Researcher: The target is a transcriptional regulator: MPAMPSGIPACPDTSRRHRLAAQLADMIPGAATIRVSLTDPAQVWPHPHTIVQDEAGRSMELGRTTSRVAARWILRVWPDEDWTRPHTFRLADATLTRSDSVAAERGR

The starting nanobody, numbered sequentially along its chain, is: QLQLVESGGGLVQAGGSMRLSCAASGTLSIFLWGWHRQAPGKQRELVAKITAHYATYDDSVKGRFTISRDNTKNTVYLQMNSLKVEDTAVYYCAALTIDYDIISYWGQGTQVTVSS

Computed backbone of the complex, before any changes:
């Protein structure tokens, strides 16, 4: 959770997270991780950029529509995350972690 | 549908301050706001962006500019302090919505001119 003055945290529950993972696994068979960024290097304005990898860490090519749907579904489950930075959704345990390289491998 | 209207631009002396505003009309929730600028003969560049709770800035404006949002007025602001001649540009607001698809909207721009 980001450090905010708030009475009630806005974290998605386990059921919602695992429903998302099931929906994504159905839409993208073989997907293990989905990295979402609102900064596409080829675009002037933040545009969803996704990188989908299988369990072996190999990139999977998606159609534009599928890529955008996956990004939107992830963004809607965590609307309060810091989406000025990229995040990675791991399907196996339905967790989202910040994925700007250095310190993001812990803290779930 | 969403329309964005910028206001607050004009002429200012170097070292001065100016506040830009951008109001959105429509019923869509805005996921991400941004301010961009385009100087004569240059490409449009992102200056600052803000989600519900987090803001980031281009290095050239960090510490001088502050982006903020007021959800009750469906408005984003850019407070620009310690202005420099190189901040001269047309400033555009942008909004990203995700309600039904991921869609970007742009304002028409407001001129900011910083004189030395």
């Amino acid at each position: 959770m980001p450090a905010m003055p708030s009475g009630i945290p806005a974290c998605p529950d386990t059921s919602r997270r695992h429903r998302l993972a099931a929906q994504l696994a159905d839409m993208i068979p073989g997907a293990a991780t989905i990295r979402v960024s609102l900064t596409d290097p080829a675009q002037v304005w933040p545009h969803p950029h996704t990188i989908v990898q299988d369990e072996a860490g190999r990139s999977m090519e998606l159609g534009r529509t599928t890529s955008r749907v996956a990004a939107r579904w992830i963004l809607r489950v965590w609307p309060d995350e810091d989406w000025t930075r990229p995040h990675t959704f791991r399907l196996a345990d339905a967790t989202l972690t910040r994925s700007d390289s250095v310190a993001a491998e812990r803290g779930r | 549908q969403l329309q964005l209207v910028e206001s607050g631009g004009g002429l200012v002396q170097a070292g001065g301050s100016m506040r830009l505003s951008c109001a959105a009309s429509g019923t869509l929730s805005i996921f991400l706001w941004g301010w961009h600028r385009q100087a004569p003969g240059k490409q449009r560049e992102l200056v600052a962006k803000i989600t519900a709770h987090y803001a980031t800035y281009d290095d050239s404006v960090k510490g001088r500019f502050t982006i903020s949002r007021d959800n009750t007025k469906n408005t984003v602001y850019l407070q620009m302090n310690s202005l420099k001649v190189e901040d001269t540009a047309v400033y555009y607001c942008a909004a990203l919505t995700i309600d039904y698809d991921i869609i970007s909207y742009w304002g028409q721009g407001t001129q900011v001119t910083v004189s030395s």

Modeller: The structures and outcomes here are all computational predictions, not assay measurements.

Researcher: The first replacement is S104T in the binder's CDR3, where serine hydrogen-bonds to target W45. Is my colleague right to expect poorer binding?

Modeller: Yes, it is predicted to bind worse, so the start remains the parent sequence. The variant has no reliable placement on the target, leaving no contacts to explain why.

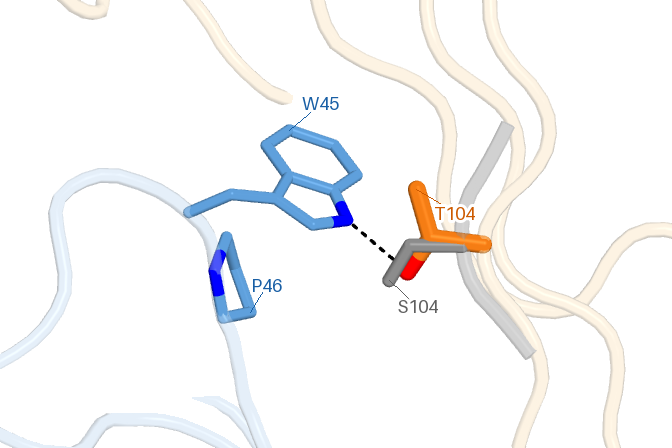
S104T beside target W45 and P46, with the old side chain gray, the new one orange and target residues blue. In every panel, a dashed line is a polar contact in that particular model; the text goes by what most predictions agree on, which may be fewer bonds.

Researcher: Next come L32F, K49M and T51V. L32 rests on target W45 and P46, K49 hydrogen-bonds to target T39 and touches T84, and T51 meets target W83. How does this variant rank?

Modeller: Above the parent sequence in predicted binding, so all three carry forward. F32 adds target L38, M49 lies against target L38, T39 and T84, and V51 touches target W83 and T84. Nonpolar side chains may suit this largely hydrophobic patch, though no replacement is isolated.

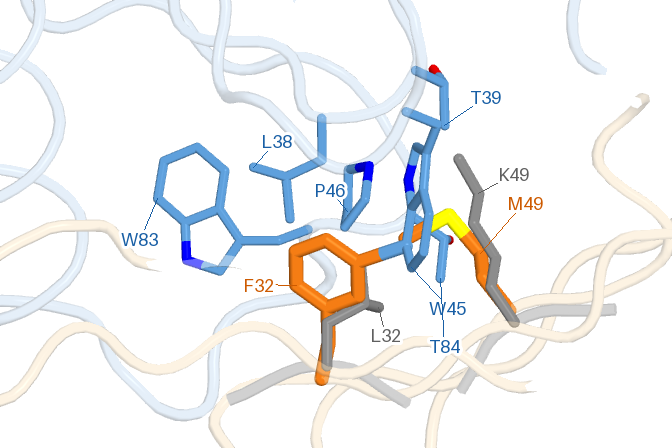
K49M and L32F among target L38, T39, W45, P46, W83 and T84.

Researcher: F31 contacts target L75, P79 and W83, V51 target W83 and T84, and S104 now target P46. Is F31D with V51N and S104A worth synthesizing for tighter binding?

Modeller: No, predicted binding is far worse, with no dependable pose. Putting polar groups against hydrophobic target residues is a plausible cause, but S104A may contribute.

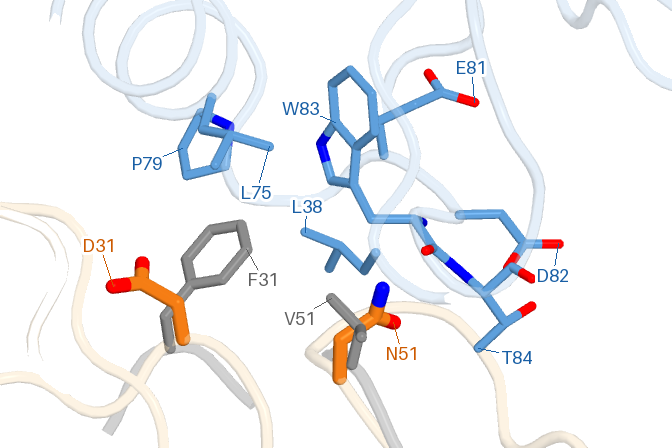
V51N and F31D, laid onto the parent sequence's pose, near target L75, P79, W83 and T84.

Researcher: I98 touches target L75 and R76 and makes a backbone hydrogen bond to R72. Does I98Y weaken binding, as my colleague thinks?

Modeller: Yes, the predicted loss is large. Tyrosine touches target R72 and R76 but leaves L75, and binder D99 loses its backbone bond to R72. The ring is probably too bulky for the loop to sit as before.

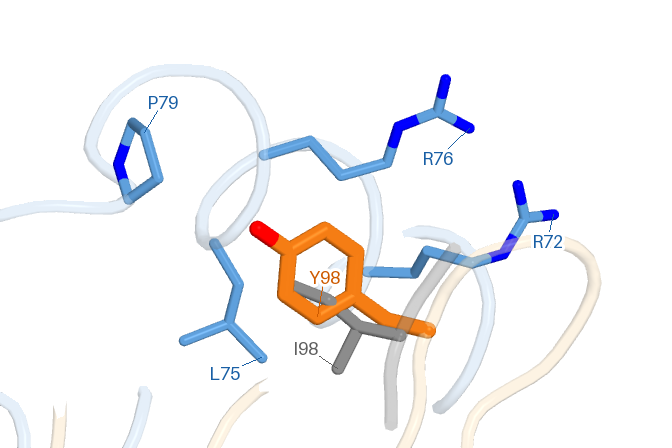
I98Y with target R72, L75, R76 and P79.

Researcher: F32L restores leucine where phenylalanine contacts target L38, W45 and P46. Where does it rank?

Modeller: Higher in predicted binding, making it the parent sequence. Leucine keeps those contacts, and binder F31 regains target L38, perhaps because a smaller neighbour leaves room. The gain over the start therefore rests on K49M and T51V together.

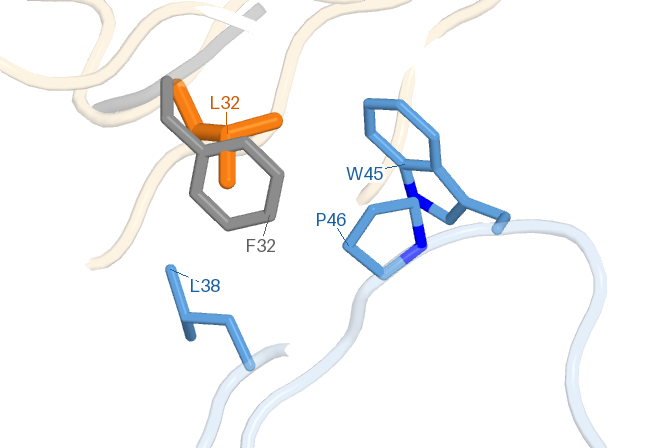
F32L with target L38, W45 and P46.

Researcher: D99 now has backbone hydrogen bonds to target R72 and R76, plus a salt bridge with R76. Is D99W worth making?

Modeller: Probably not; predicted binding looks unchanged, and the parent sequence stays. Tryptophan keeps only the backbone bond to target R72, suggesting that the salt bridge is dispensable.

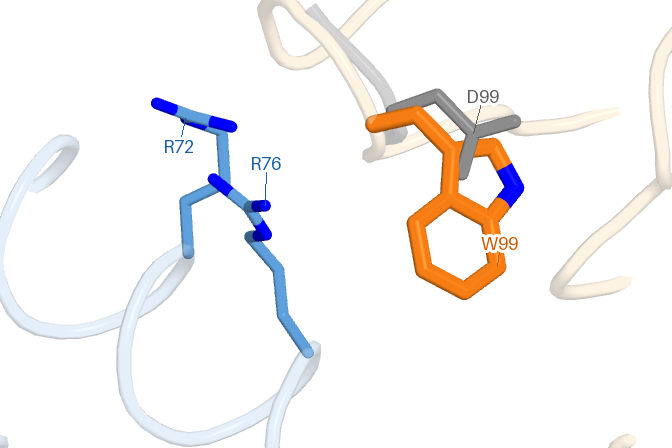
D99W beside target R72 and R76.

Researcher: This round combines Y54Q, I98V and D99L. Y54 lies against target E81 and D82, while I98 and D99 engage the target helix carrying R72, L75 and R76. My colleague expects weaker binding. Do you agree?

Modeller: Yes, it is predicted to be much weaker. Q54 keeps only target D82, V98 merely grazes the helix, and L99 retains the backbone bonds without the salt bridge. Since position 99 tolerates tryptophan, reduced packing at 54 or 98 seems the likelier cause.

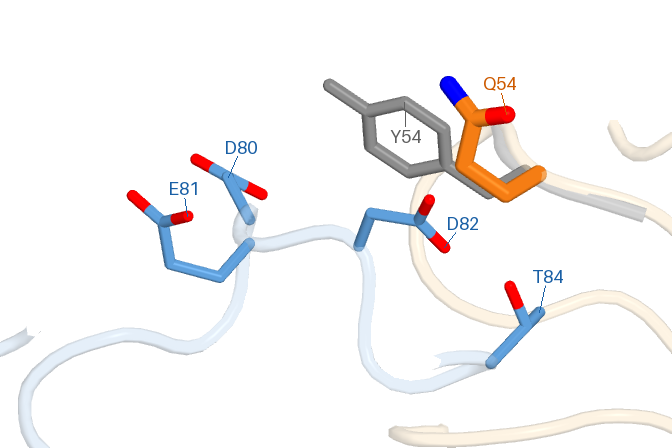
Y54Q with target D80, E81, D82 and T84.

Researcher: How does L32R with D101L rank? L32 sits against target L38, W45 and P46, and D101 only brushes target R72.

Modeller: Far below the parent sequence in the predictions. R32 keeps those contacts and adds hydrogen bonds to the target backbone at L38 and P46, while L101 remains marginal. Burying a charge may cost more than those bonds repay, although D101L could share the blame.

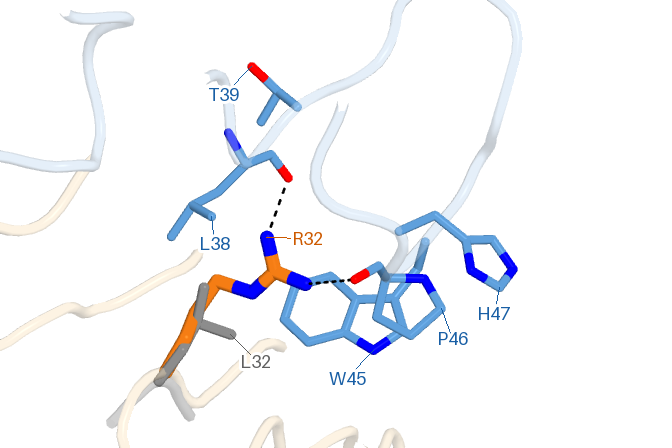
L32R among target L38, T39, W45, P46 and H47.

Researcher: A52 touches target D80, and D101 skims target R72. I102 contacts target P48, R68 and R72, with a backbone bond to R68. Would A52K, D101Y and I102Y together merit synthesis?

Modeller: No, computed binding is far worse. K52 forms a salt bridge with target D80, Y101 grazes target R68, and Y102 trades target R68 for L75. Binder I98 loses its hold on the helix, so the added rings may displace CDR3.

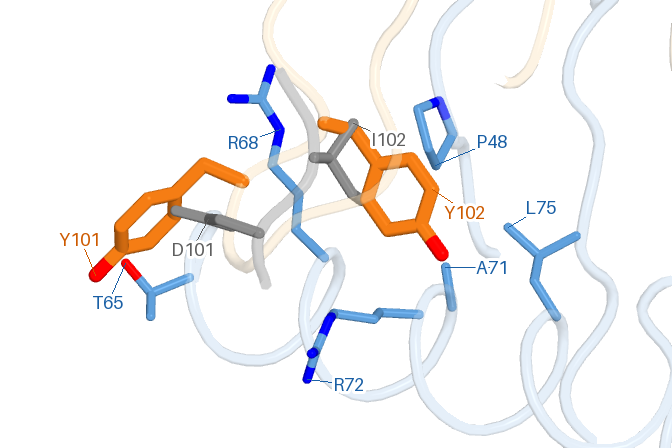
I102Y and D101Y near target P48, R68, R72 and L75.

Researcher: Now I30V, M49K and S104T. I30 has no lasting target contact, M49 touches target P46 and T84, and S104 touches and hydrogen-bonds to target W45. Is my colleague right that binding suffers?

Modeller: No, predicted binding is comparable, and the parent sequence stays. V30 remains uninvolved, K49 keeps only target P46, and T104 preserves the bond to target W45. Given the first round, threonine's effect at 104 apparently depends on the surrounding sequence.

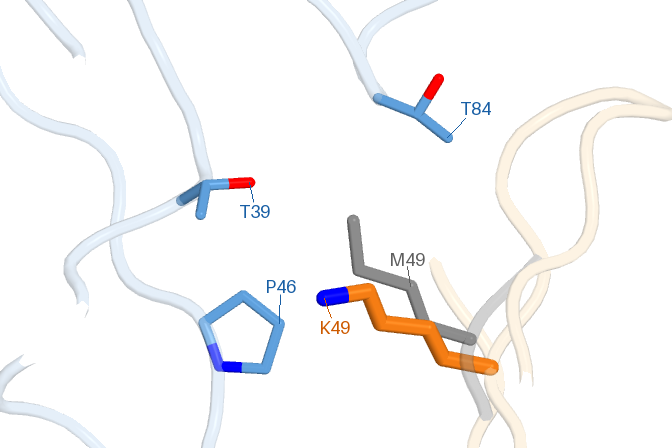
M49K with target T39, P46 and T84.

Researcher: A94 rests on target W45, and L96 lightly touches target W45, P46 and P48. Where would you place A94V with L96Y?

Modeller: Far below the parent sequence in predicted binding. V94 still meets target W45, and Y96 lies against target P46 and P48. The contacts do not explain the drop, though two larger side chains could crowd this area.

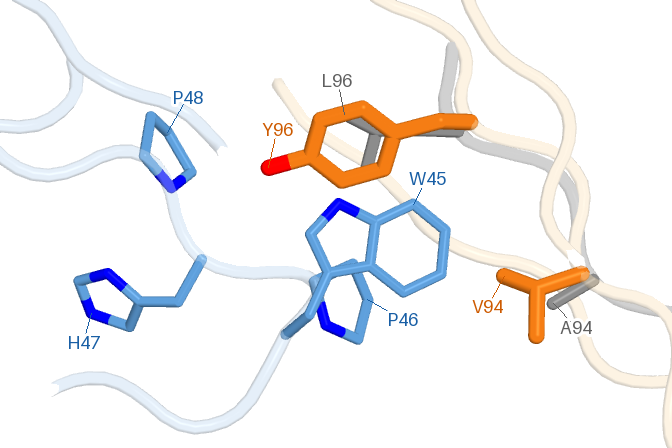
L96Y and A94V with target W45, P46, H47 and P48.

Researcher: Is Y54H with T56L and I98L worth synthesizing? Y54 contacts target E81 and D82, T56 target T84, and I98 target R72, L75 and R76.

Modeller: Probably not; modelled binding is about the same, so none is kept. H54 touches target D82 and hydrogen-bonds to the D80 backbone, and L56 still meets target T84. L98 holds target L75 and R76, with backbone bonds to R72 and R76, so leucine seems to fill isoleucine's space adequately.

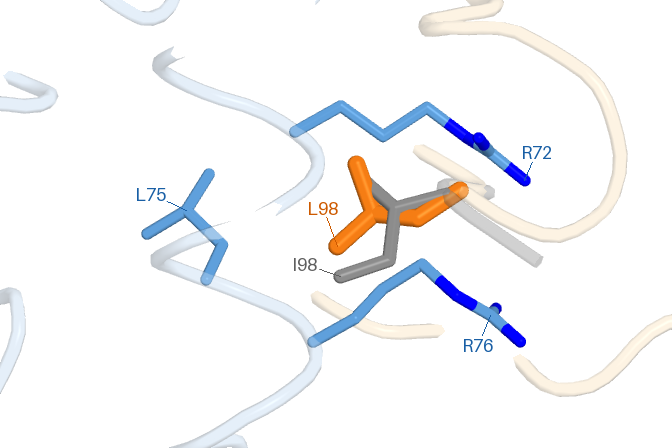
I98L beside target R72, L75 and R76.

Researcher: F31T replaces a ring that contacts target L38, L75, P79 and W83. My colleague suspects poorer binding. What is your opinion?

Modeller: The prediction agrees, by a wide margin. Threonine makes no persistent contact with the target. This single replacement suggests that the hydrophobic patch needs a large nonpolar partner.

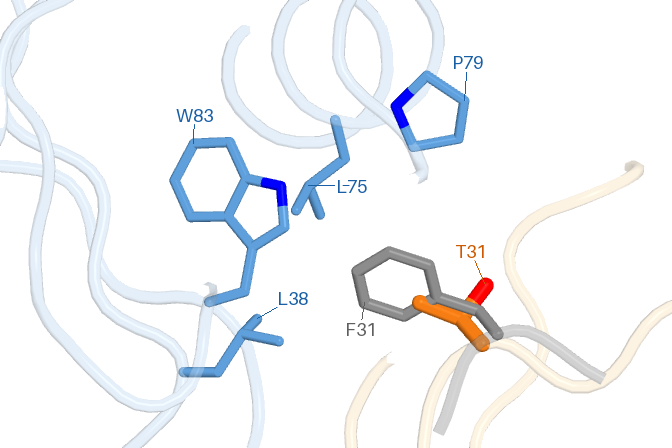
F31T among target L38, L75, P79 and W83.

Researcher: V51 touches target W83. How should V51I be ranked?

Modeller: Level with the parent sequence in predicted binding, so valine stays. Isoleucine reaches target T84 as well as W83, but valine apparently already supplies the useful packing.

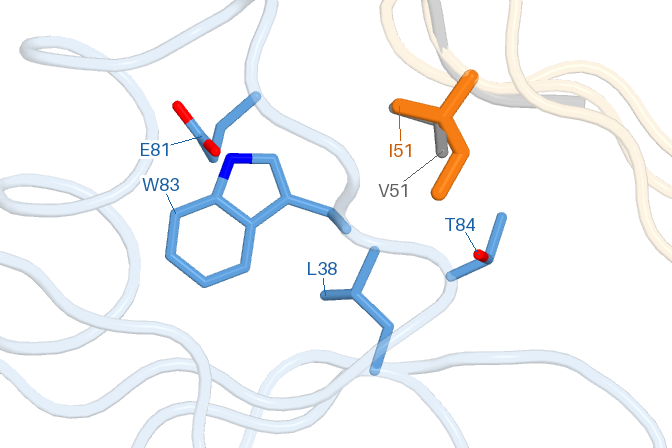
V51I with target L38, E81, W83 and T84.

Researcher: Y100 makes a backbone hydrogen bond to target R72. Is Y100N worth making for tighter binding?

Modeller: Probably not; predicted binding is similar, and tyrosine stays. Asparagine scarcely reaches target R72, so the ring and that bond probably contribute little.

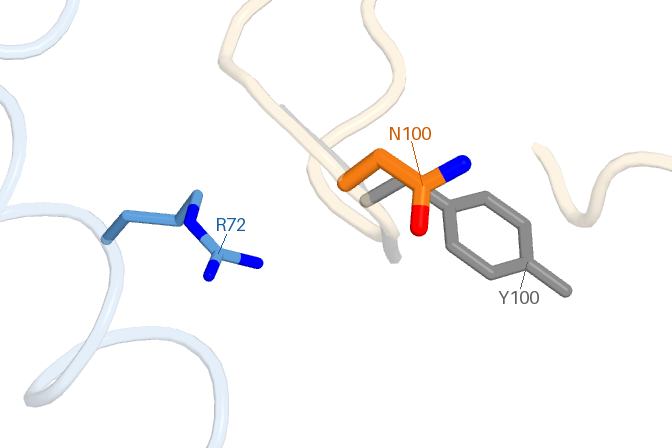
Y100N beside target R72.

Researcher: Consider I30V with M49Y. I30 has no consistent target partner, and M49 contacts target P46 and T84. Does this bind more poorly, as my colleague thinks?

Modeller: No, it is predicted to bind more strongly and becomes the parent sequence. Y49 keeps both contacts, and V30 still has none. Binder L96 and I102 gain target H47, while binder F31 loses target L38 and P79. A ring may fit better against the proline, but neither replacement is tested alone.

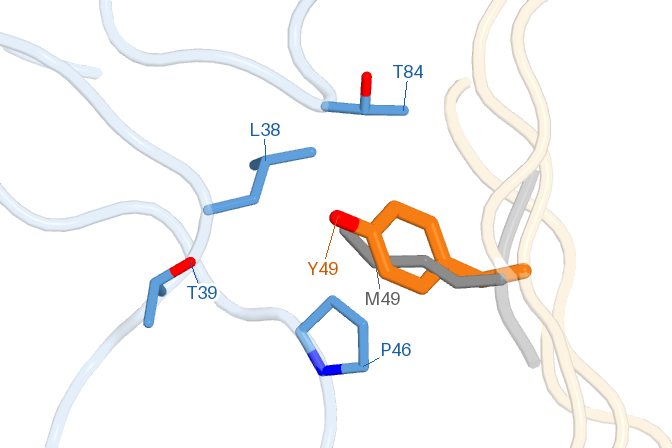
M49Y with target L38, T39, P46 and T84.

Researcher: Which design ranks highest overall?

Modeller: That one, which differs from the start by I30V, K49Y and T51V. It is predicted to bind far better than the start, with a confidently modelled interface. Its sequence is: QLQLVESGGGLVQAGGSMRLSCAASGTLSVFLWGWHRQAPGKQRELVAYIVAHYATYDDSVKGRFTISRDNTKNTVYLQMNSLKVEDTAVYYCAALTIDYDIISYWGQGTQVTVSS

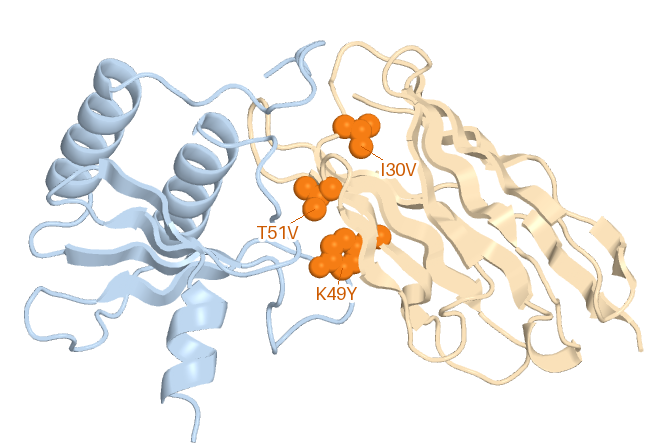
The whole final complex, with the target pale blue, the binder pale orange and side chains that differ from the start as orange spheres.

Researcher: What does this target want from a binder?

Modeller: The predictions favor well-fitted nonpolar packing. In CDR1, that means a large hydrophobic residue like F31 against target L75 and W83, and leucine over phenylalanine at 32 against target L38, W45 and P46. In CDR2, the best combination has tyrosine at 49 against target P46 and T84, and valine at 51 against target W83, where isoleucine also fits.

In CDR3, they favor isoleucine or leucine at 98 against target L75 and R76, with I102 beside target P48 and backbone bonds to target R68 and R72. Target W45 is surrounded by binder A94, L96 and S104 and by framework H36, L46 and W106. Binder positions 99 and 100 tolerate the single replacements tried.

The predictions argue against a small polar residue at 31 or tyrosine at 98. Less certainly, because these come in combinations, they also disfavor arginine at 32, valine at 98 and extra bulk at 94, 96 or 102. An added hydrogen bond or salt bridge is no guarantee of better predicted binding.